The binder, a nanobody, covers a surface of UPF0102 protein SAMN04488698_101250 from Halobacteroidaceae that runs from an exposed strand, across neighboring strands, to a helix end and the loop after it.

Target sequence: MLNKQELGKYGEEIATKYLKENSYQIVQRNYRCRFGEIDIIAYKDNYLIFVEVKTKQNDKFGSPQAEVNLRKQKKLQQLARYYISQNQDQNIDFRFDVIGIMYRGVEDYKLSHLENAFLV

Starting nanobody: QVQLVESGGGSVQAGGSLRLSCAASGRTSSILFMAWFRQAPGKERENVAVISKNGRLKYYAESVKGRFTISRDNAKNTVYLQMNSLKPEDTAVYYCAATTSSPYDLTDPEDYNYWGQGTQVTVSS

This is the structural model for those sequences.
């Protein structure tokens, strides 16, 4: 059984591998600024994609959860706009995705990917 | 076949500016991304900046954000790196790179299949 830090790290590695295998280009991982942090920033089909990774180890309620509460949604929207202002000099389409991972053991996990998990 | 030629390197005092150019020729329509990398003596080659074919995606390494700007001139098939507020730590050989296949990681030099010969940038204190 992994502790919380190990679990989060493992989930992020799984999500990164999944995104690469599904033709996403990884732009940056673990972006951090004064407003907070973003787990993975990816690019695909002219979209800049801000990805939240949620990893759990207990299957008590059945499925990987992809839900992000409204306060977190507002924070992620603020972070995305800040990130874009620091790296882009013209408008770019962007979206928010959530990857849920239920870790069950070494090489035994379930993954869900919710594209456009909430509105911009 | 894609050929890349860098220019604009040189020596400058700390706080100064340089503009690098990377002219692409050959089958340039197949280029998906272009990037600048740099390598200081005894260090690994590292990404500096990335630009997509249409110029809409740009990425900068944390060490250069706010100081460097990547841009492109589509008519000339040329990508530029404007380097402002230069520091001695920016001293390196700067390489232009391009990829014609879909990269897995935009900052990984192994995902780029065309490279220029490099141009030296030296920043003195």
């Amino acid at each position: 059984m992994l502790n919380k830090q190990e679990l989060g790290k493992y989930g992020e590695e799984i999500a990164t591998k999944y995104l690469k295998e599904n033709s996403y280009q990884i732009v940056q991982r673990n972006y951090r600024c004064r407003f907070g942090e973003i787990d993975i920033i990816a690019y695909k089909d002219n979209y800049l994609i801000f990805v939240e990774v949620k990893t759990k180890q207990n299957d008590k309620f059945g499925s990987p959860q992809a839900e992000v509460n409204l306060r977190k949604q507002k924070k992620l929207q603020q972070l995305a706009r800040y990130y874009i202002s620091q790296n882009q000099d013209q408008n770019i389409d962007f979206r928010f995705d959530v990857i849920g991972i239920m870790y069950r053991g070494v090489e035994d996990y379930k993954l869900s990917h919710l594209e456009n998990a909430f509105l911009v | 076949q894609v050929q890349l030629v860098e220019s604009g390197g040189g020596s400058v005092q700390a706080g100064g500016s340089l503009r690098l150019s990377c002219a692409a020729s050959g089958r340039t329509s197949s280029i998906l991304f272009m990037a600048w990398f740099r390598q200081a003596p005894g260090k690994e080659r590292e990404n500096v900046a990335v630009i997509s074919k249409n110029g809409r995606l740009k990425y900068y390494a944390e060490s250069v954000k706010g100081r460097f700007t990547i841009s492109r001139d589509n008519a000339k098939n040329t990508v530029y790196l404007q380097m402002n507020s230069l520091k001695p730590e920016d001293t390196a050989v700067y390489y232009c790179a391009a990829t014609t296949s879909s990269p897995y990681d935009l900052t990984d030099p192994e995902d780029y299949n065309y490279w220029g010969q490099g141009t030296q940038v030296t920043v003195s204190s």

Numbering is sequential along each chain and follows no antibody scheme. All structures and outcomes here are computed predictions, untested by experiment.

In the starting design, our first lead, CDR3 residues Tyr104 and Leu106 pair backbone to backbone with target Ile26. Binder Phe33, Leu57 and Tyr59 cover a patch formed by target Val27, Gln28, Tyr43 and Ile92, while binder Lys58 and Tyr60 meet target Asn87, Gln88 and Asp89.

## Mutant 1

R56H with L106S leaves predicted affinity about unchanged. In CDR2, histidine at 56 only grazes the target, as arginine did. In CDR3, Ser106 gives up leucine's packing on target Gln25, keeps the Ile26 pairing and adds hydrogen bonds to the Val27 backbone. Gains and losses may cancel, and neither substitution is kept.

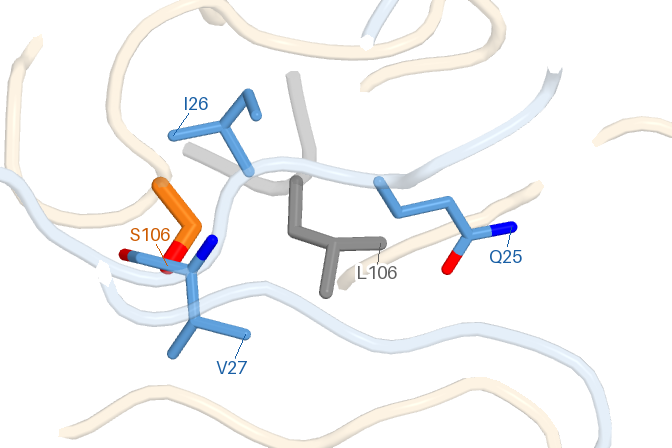
L106S beside target Gln25, Ile26 and Val27, with the old side chain gray, the new one orange and target residues blue. Dashes in these pictures mark polar contacts in a single prediction; the text goes by what most predictions agree on, which may be fewer bonds.

## Mutant 2

With F33I and K58T, the modelled interaction gets weaker. Phe33 in CDR1 had packed on target Tyr43, and Lys58 in CDR2 had formed a salt bridge with Asp89. The mutant has no reliable pose, so either loss could be responsible.

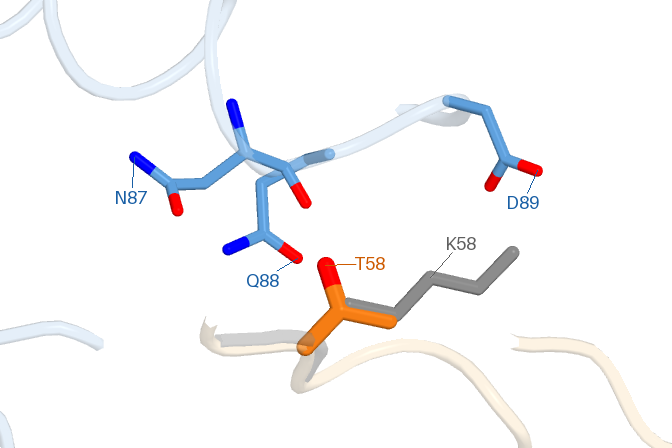
K58T overlaid on the lead's pose, near target Asn87, Gln88 and Asp89.

## Mutant 3

G55A plus K58Y is predicted to be harmful. Alanine adds a methyl group where CDR2 brushes target Gln90, and tyrosine replaces the charge facing Asp89 with a bulky ring. No dependable pose separates their effects.

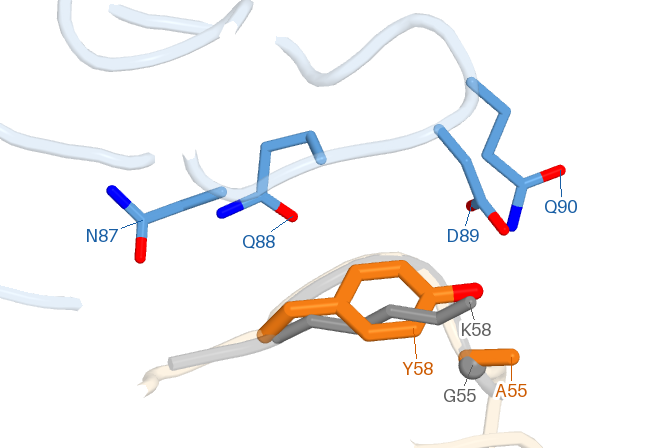
K58Y and G55A overlaid on the lead's pose, near target Asn87, Gln88, Asp89 and Gln90.

## Mutant 4

L57V alone makes predicted affinity fall. Leu57 in CDR2 packs on target Tyr43 and Ile92. Valine is also hydrophobic but may be too short to reach them, though the mutant's placement is uncertain.

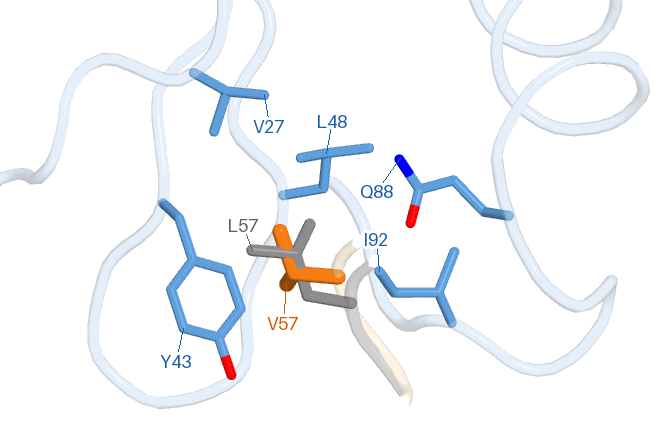
L57V among target Val27, Tyr43, Leu48, Gln88 and Ile92.

## Mutant 5

K58T with P103R increases predicted affinity, and this mutant becomes the current lead. Thr58 loses the salt bridge but keeps its backbone bond to target Gln88, and its hydroxyl bonds to the backbone of Asn87 and Asp89. Binder Tyr60 also gains a hydrogen bond to Asp89. In CDR3, Arg103 only skims target Gln25, where proline packed. Neither substitution is isolated, but the salt bridge appears dispensable, which casts suspicion on F33I in mutant 2.

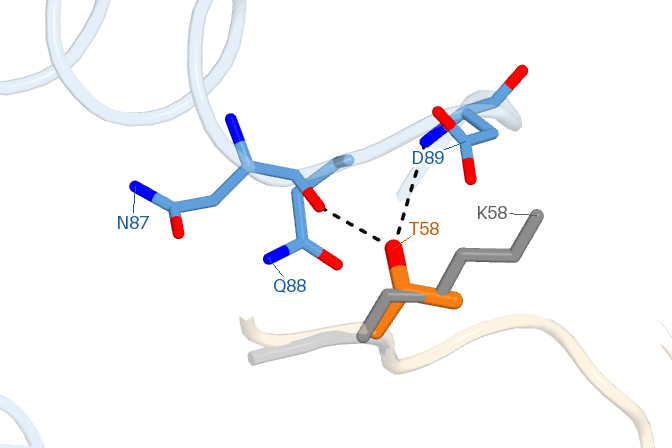
K58T beside target Asn87, Gln88 and Asp89.

## Mutant 6

The predicted effect of R103Y and D105V is strongly negative. Arg103 and Asp105 only lightly touch target Gln25 and Ile26, respectively. Removing both charges might disturb CDR3's shape, but no trustworthy pose emerges and the old contacts do not explain the loss.

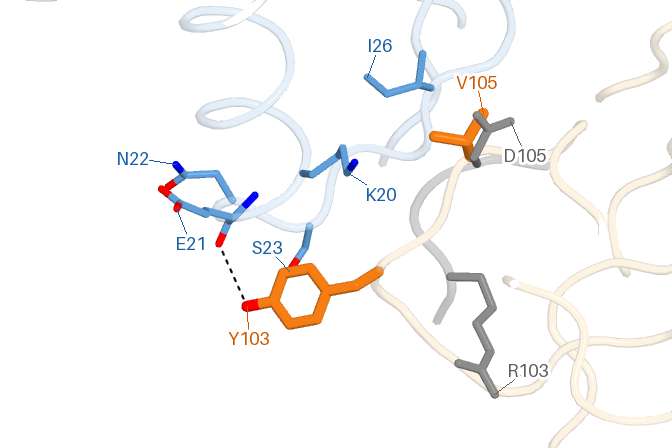
R103Y and D105V near target Lys20, Glu21, Asn22, Ser23 and Ile26.

## Mutant 7

Y59F with R103K sharply decreases predicted affinity. Tyr59 in CDR2 packs on target Val27 and Gln28. Phenylalanine keeps its ring without the hydroxyl, and lysine keeps the charge at 103 without arginine's broad hydrogen-bonding head. Either group could matter, and the mutant cannot be placed with confidence.

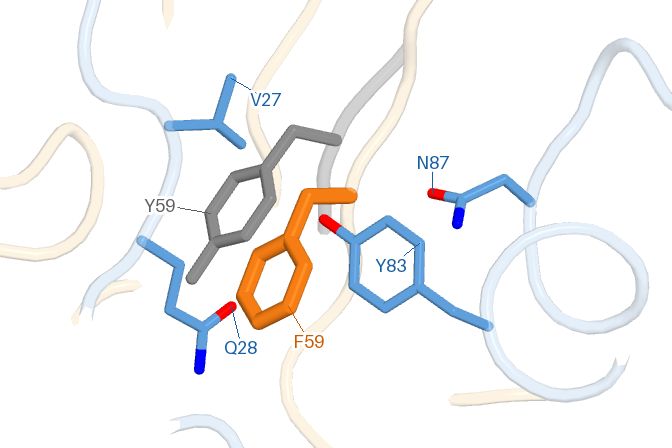
Y59F near target Val27, Gln28, Tyr83 and Asn87.

## Mutant 8

T107S is predicted to be harmless but no improvement. Thr107 in CDR3 just reaches target Val27, while serine makes no lasting contact, so the lost methyl group probably contributes little. The current lead stays.

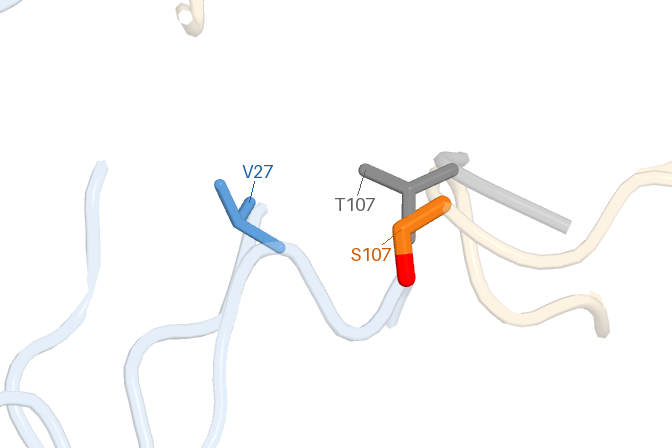
T107S beside target Val27.

## Mutant 9

Predicted affinity holds roughly level with G55S and R56E, which are not carried forward. Ser55 grazes target Gln90 as glycine did, and Glu56, like arginine, stays loosely near Gln88, Asn91 and Ile92. Tolerance of a charge reversal suggests that this part of CDR2 is peripheral.

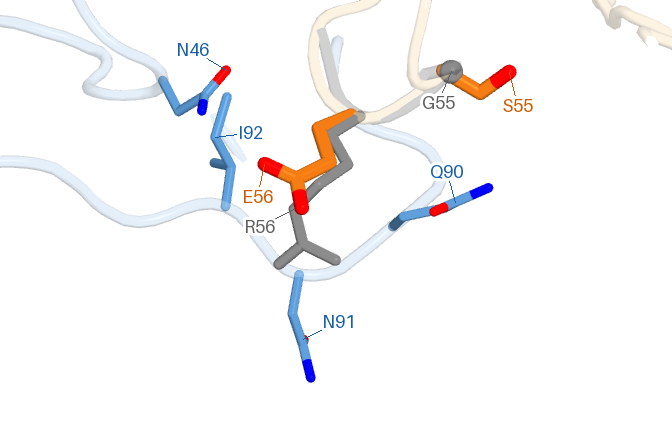
R56E and G55S near target Asn46, Gln90, Asn91 and Ile92.

## Mutant 10

With S102D and T107Q, the modelled interaction gets stronger, and both enter the current lead. Two faint CDR3 contacts become hydrogen bonds: Asp102 bonds through its backbone to target Gln25, and the longer Gln107 side chain reaches the Val27 backbone. Both suit a strand with exposed polar groups, though their shares of the gain are unknown.

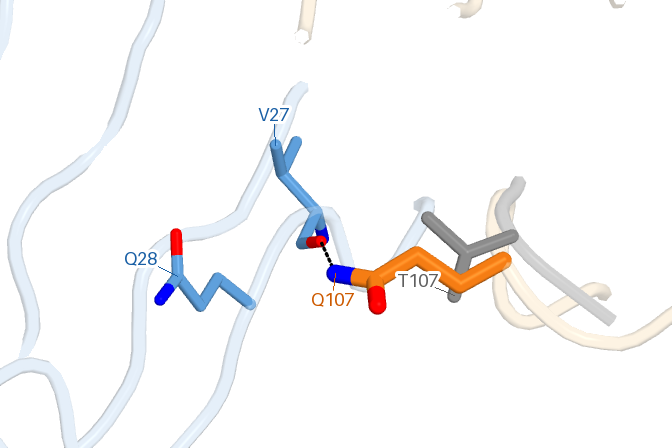
T107Q beside target Val27 and Gln28.

## Mutant 11

D102T lowers predicted affinity. Threonine keeps the backbone bond to target Gln25, while binder Tyr60, elsewhere in the interface, stops packing on Asp89. Aspartate's charge or shape seems useful, but the local contacts do not show why.

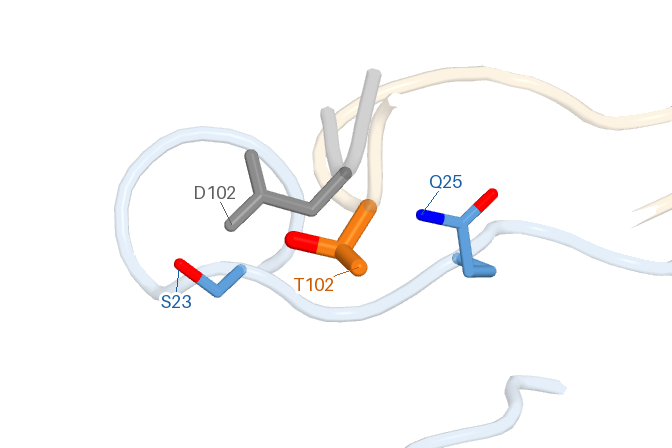
D102T beside target Ser23 and Gln25.

## Mutant 12

L57G is predicted to be very harmful. In the current lead, Leu57 packs on target Val27, Tyr43 and Ile92, and glycine removes that side chain, leaving no credible pose. A larger loss than with valine, albeit on a different lead, suggests that this patch needs filling.

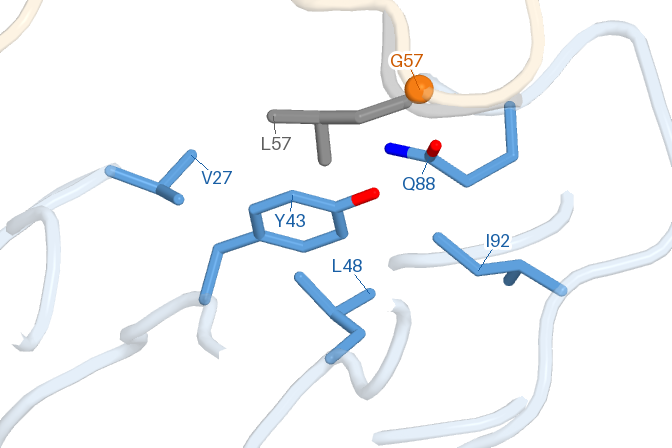
L57G overlaid on the lead's pose, among target Val27, Tyr43, Leu48, Gln88 and Ile92.

## Mutant 13

G55L with R56A makes predicted affinity fall steeply. Both original residues only brush the target loop around Gln90. Since position 56 has accepted histidine and glutamate, and 55 serine, leucine's bulk in the CDR2 turn is a plausible cause. With two substitutions and no settled pose, that remains a guess.

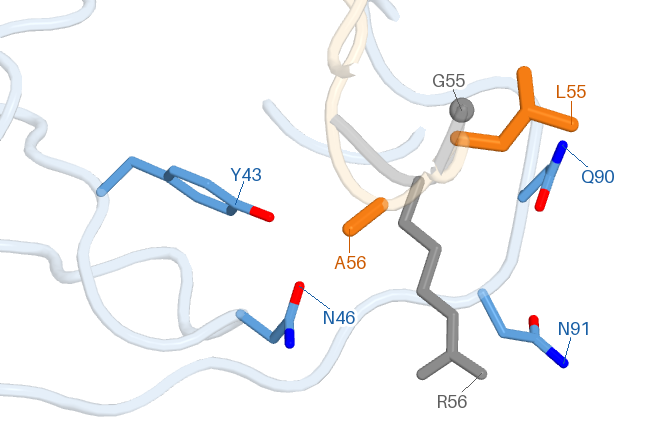
R56A and G55L overlaid on the lead's pose, near target Tyr43, Asn46, Gln90 and Asn91.

## Mutant 14

With L57R and R103H, the modelled interaction gets much weaker. Arginine brings a charge to the hydrophobic patch of target Val27, Tyr43 and Ile92, a likely mismatch. The pose is unresolved, however, and losing Arg103, which lies lightly against target Lys20 and Gln25, may also contribute.

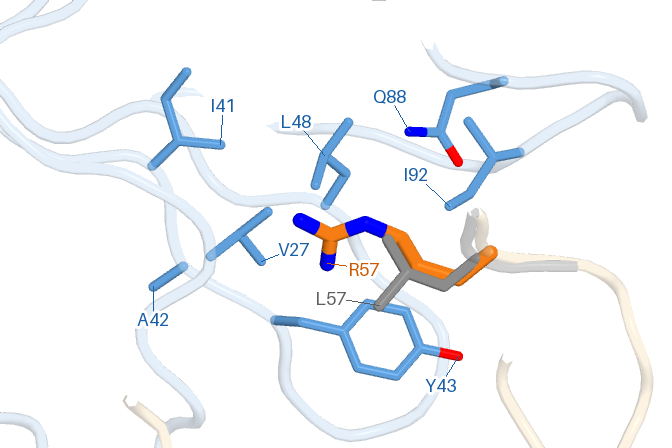
L57R overlaid on the lead's pose, near target Val27, Tyr43, Leu48 and Ile92.

## Mutant 15

Y104G raises predicted affinity greatly and gives a new current lead. Tyr104's only firm contact in the preceding lead is its backbone pairing with target Ile26. Glycine keeps this, pairs with Tyr24 too, and bonds through its backbone to Gln25. Binder Ser101 gains a backbone bond to Gln25, and Asp102 now bonds to and packs on Ser23. Removing the ring probably lets CDR3 settle closer along the strand.

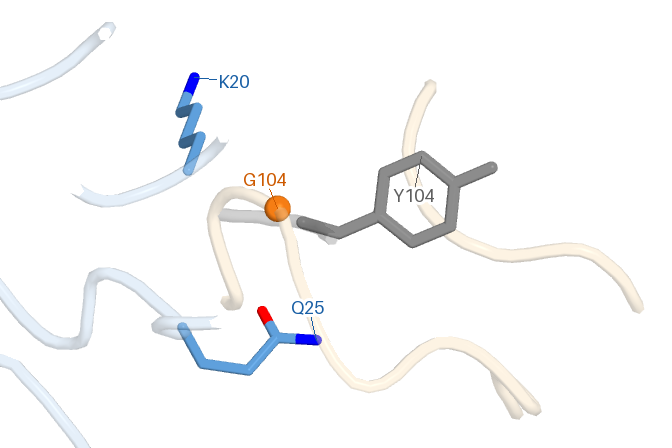
Y104G near target Lys20 and Gln25.

## Mutant 16

For F33L with G104L, the predicted effect is strongly negative. Leu33 only grazes target Gln25, whereas phenylalanine packed on Gln25 and Tyr43. Leu104 packs on Gln25 and still pairs with Ile26, but loses glycine's bonds to Tyr24 and Gln25. Binder Ser101 and Arg103 lose hydrogen bonds, and Tyr59 leaves target Gln28. This fits the idea that bulk at 104 holds CDR3 away, although F33L may share the blame.

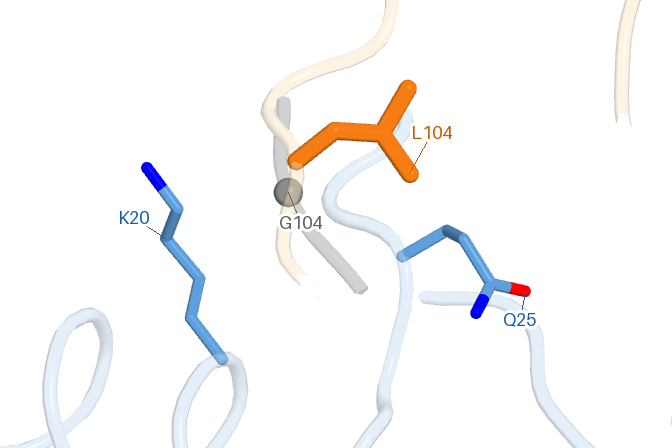
G104L near target Lys20 and Gln25.

## What the target favors

The best design is mutant 15, carrying K58T, S102D, P103R, Y104G and T107Q, with a confidently modelled interface and much higher predicted affinity than the start.

Final nanobody: QVQLVESGGGSVQAGGSLRLSCAASGRTSSILFMAWFRQAPGKERENVAVISKNGRLTYYAESVKGRFTISRDNAKNTVYLQMNSLKPEDTAVYYCAATTSDRGDLQDPEDYNYWGQGTQVTVSS

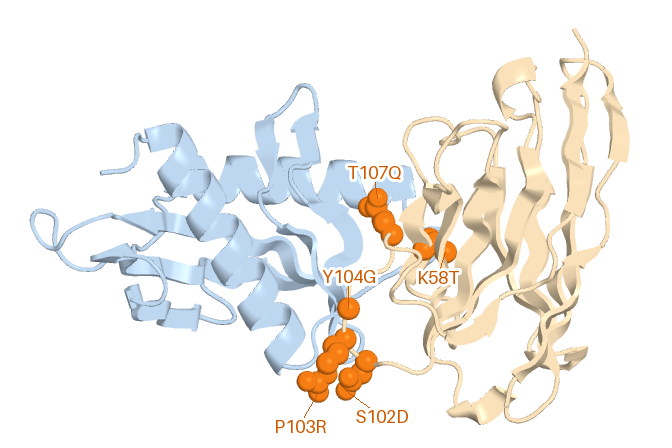
The whole final complex, with the target pale blue, the binder pale orange and side chains that differ from the start as orange spheres.

The predictions favor a CDR3 that hydrogen-bonds closely along target Ser23 to Val27. Glycine at binder position 104 has the clearest support, and aspartate is preferred to threonine at 102. Gln107 reaches the target's Val27 backbone, and Arg103 engages Lys20, Glu21 and Ser23, though neither was tested alone.

Target Val27, Tyr43 and Ile92 call for a leucine-sized hydrophobic side chain at binder position 57, flanked by aromatic Phe33 and Tyr59. Target Asn87 to Asp89 is served by hydrogen bonds from binder Thr58 and Tyr60, without a salt bridge.

The predictions argue against shortening Leu57 or restoring bulk at 104. On weaker evidence from paired substitutions, they also discourage charge at 57, a large side chain at 55, and replacing Phe33, Tyr59 or Arg103.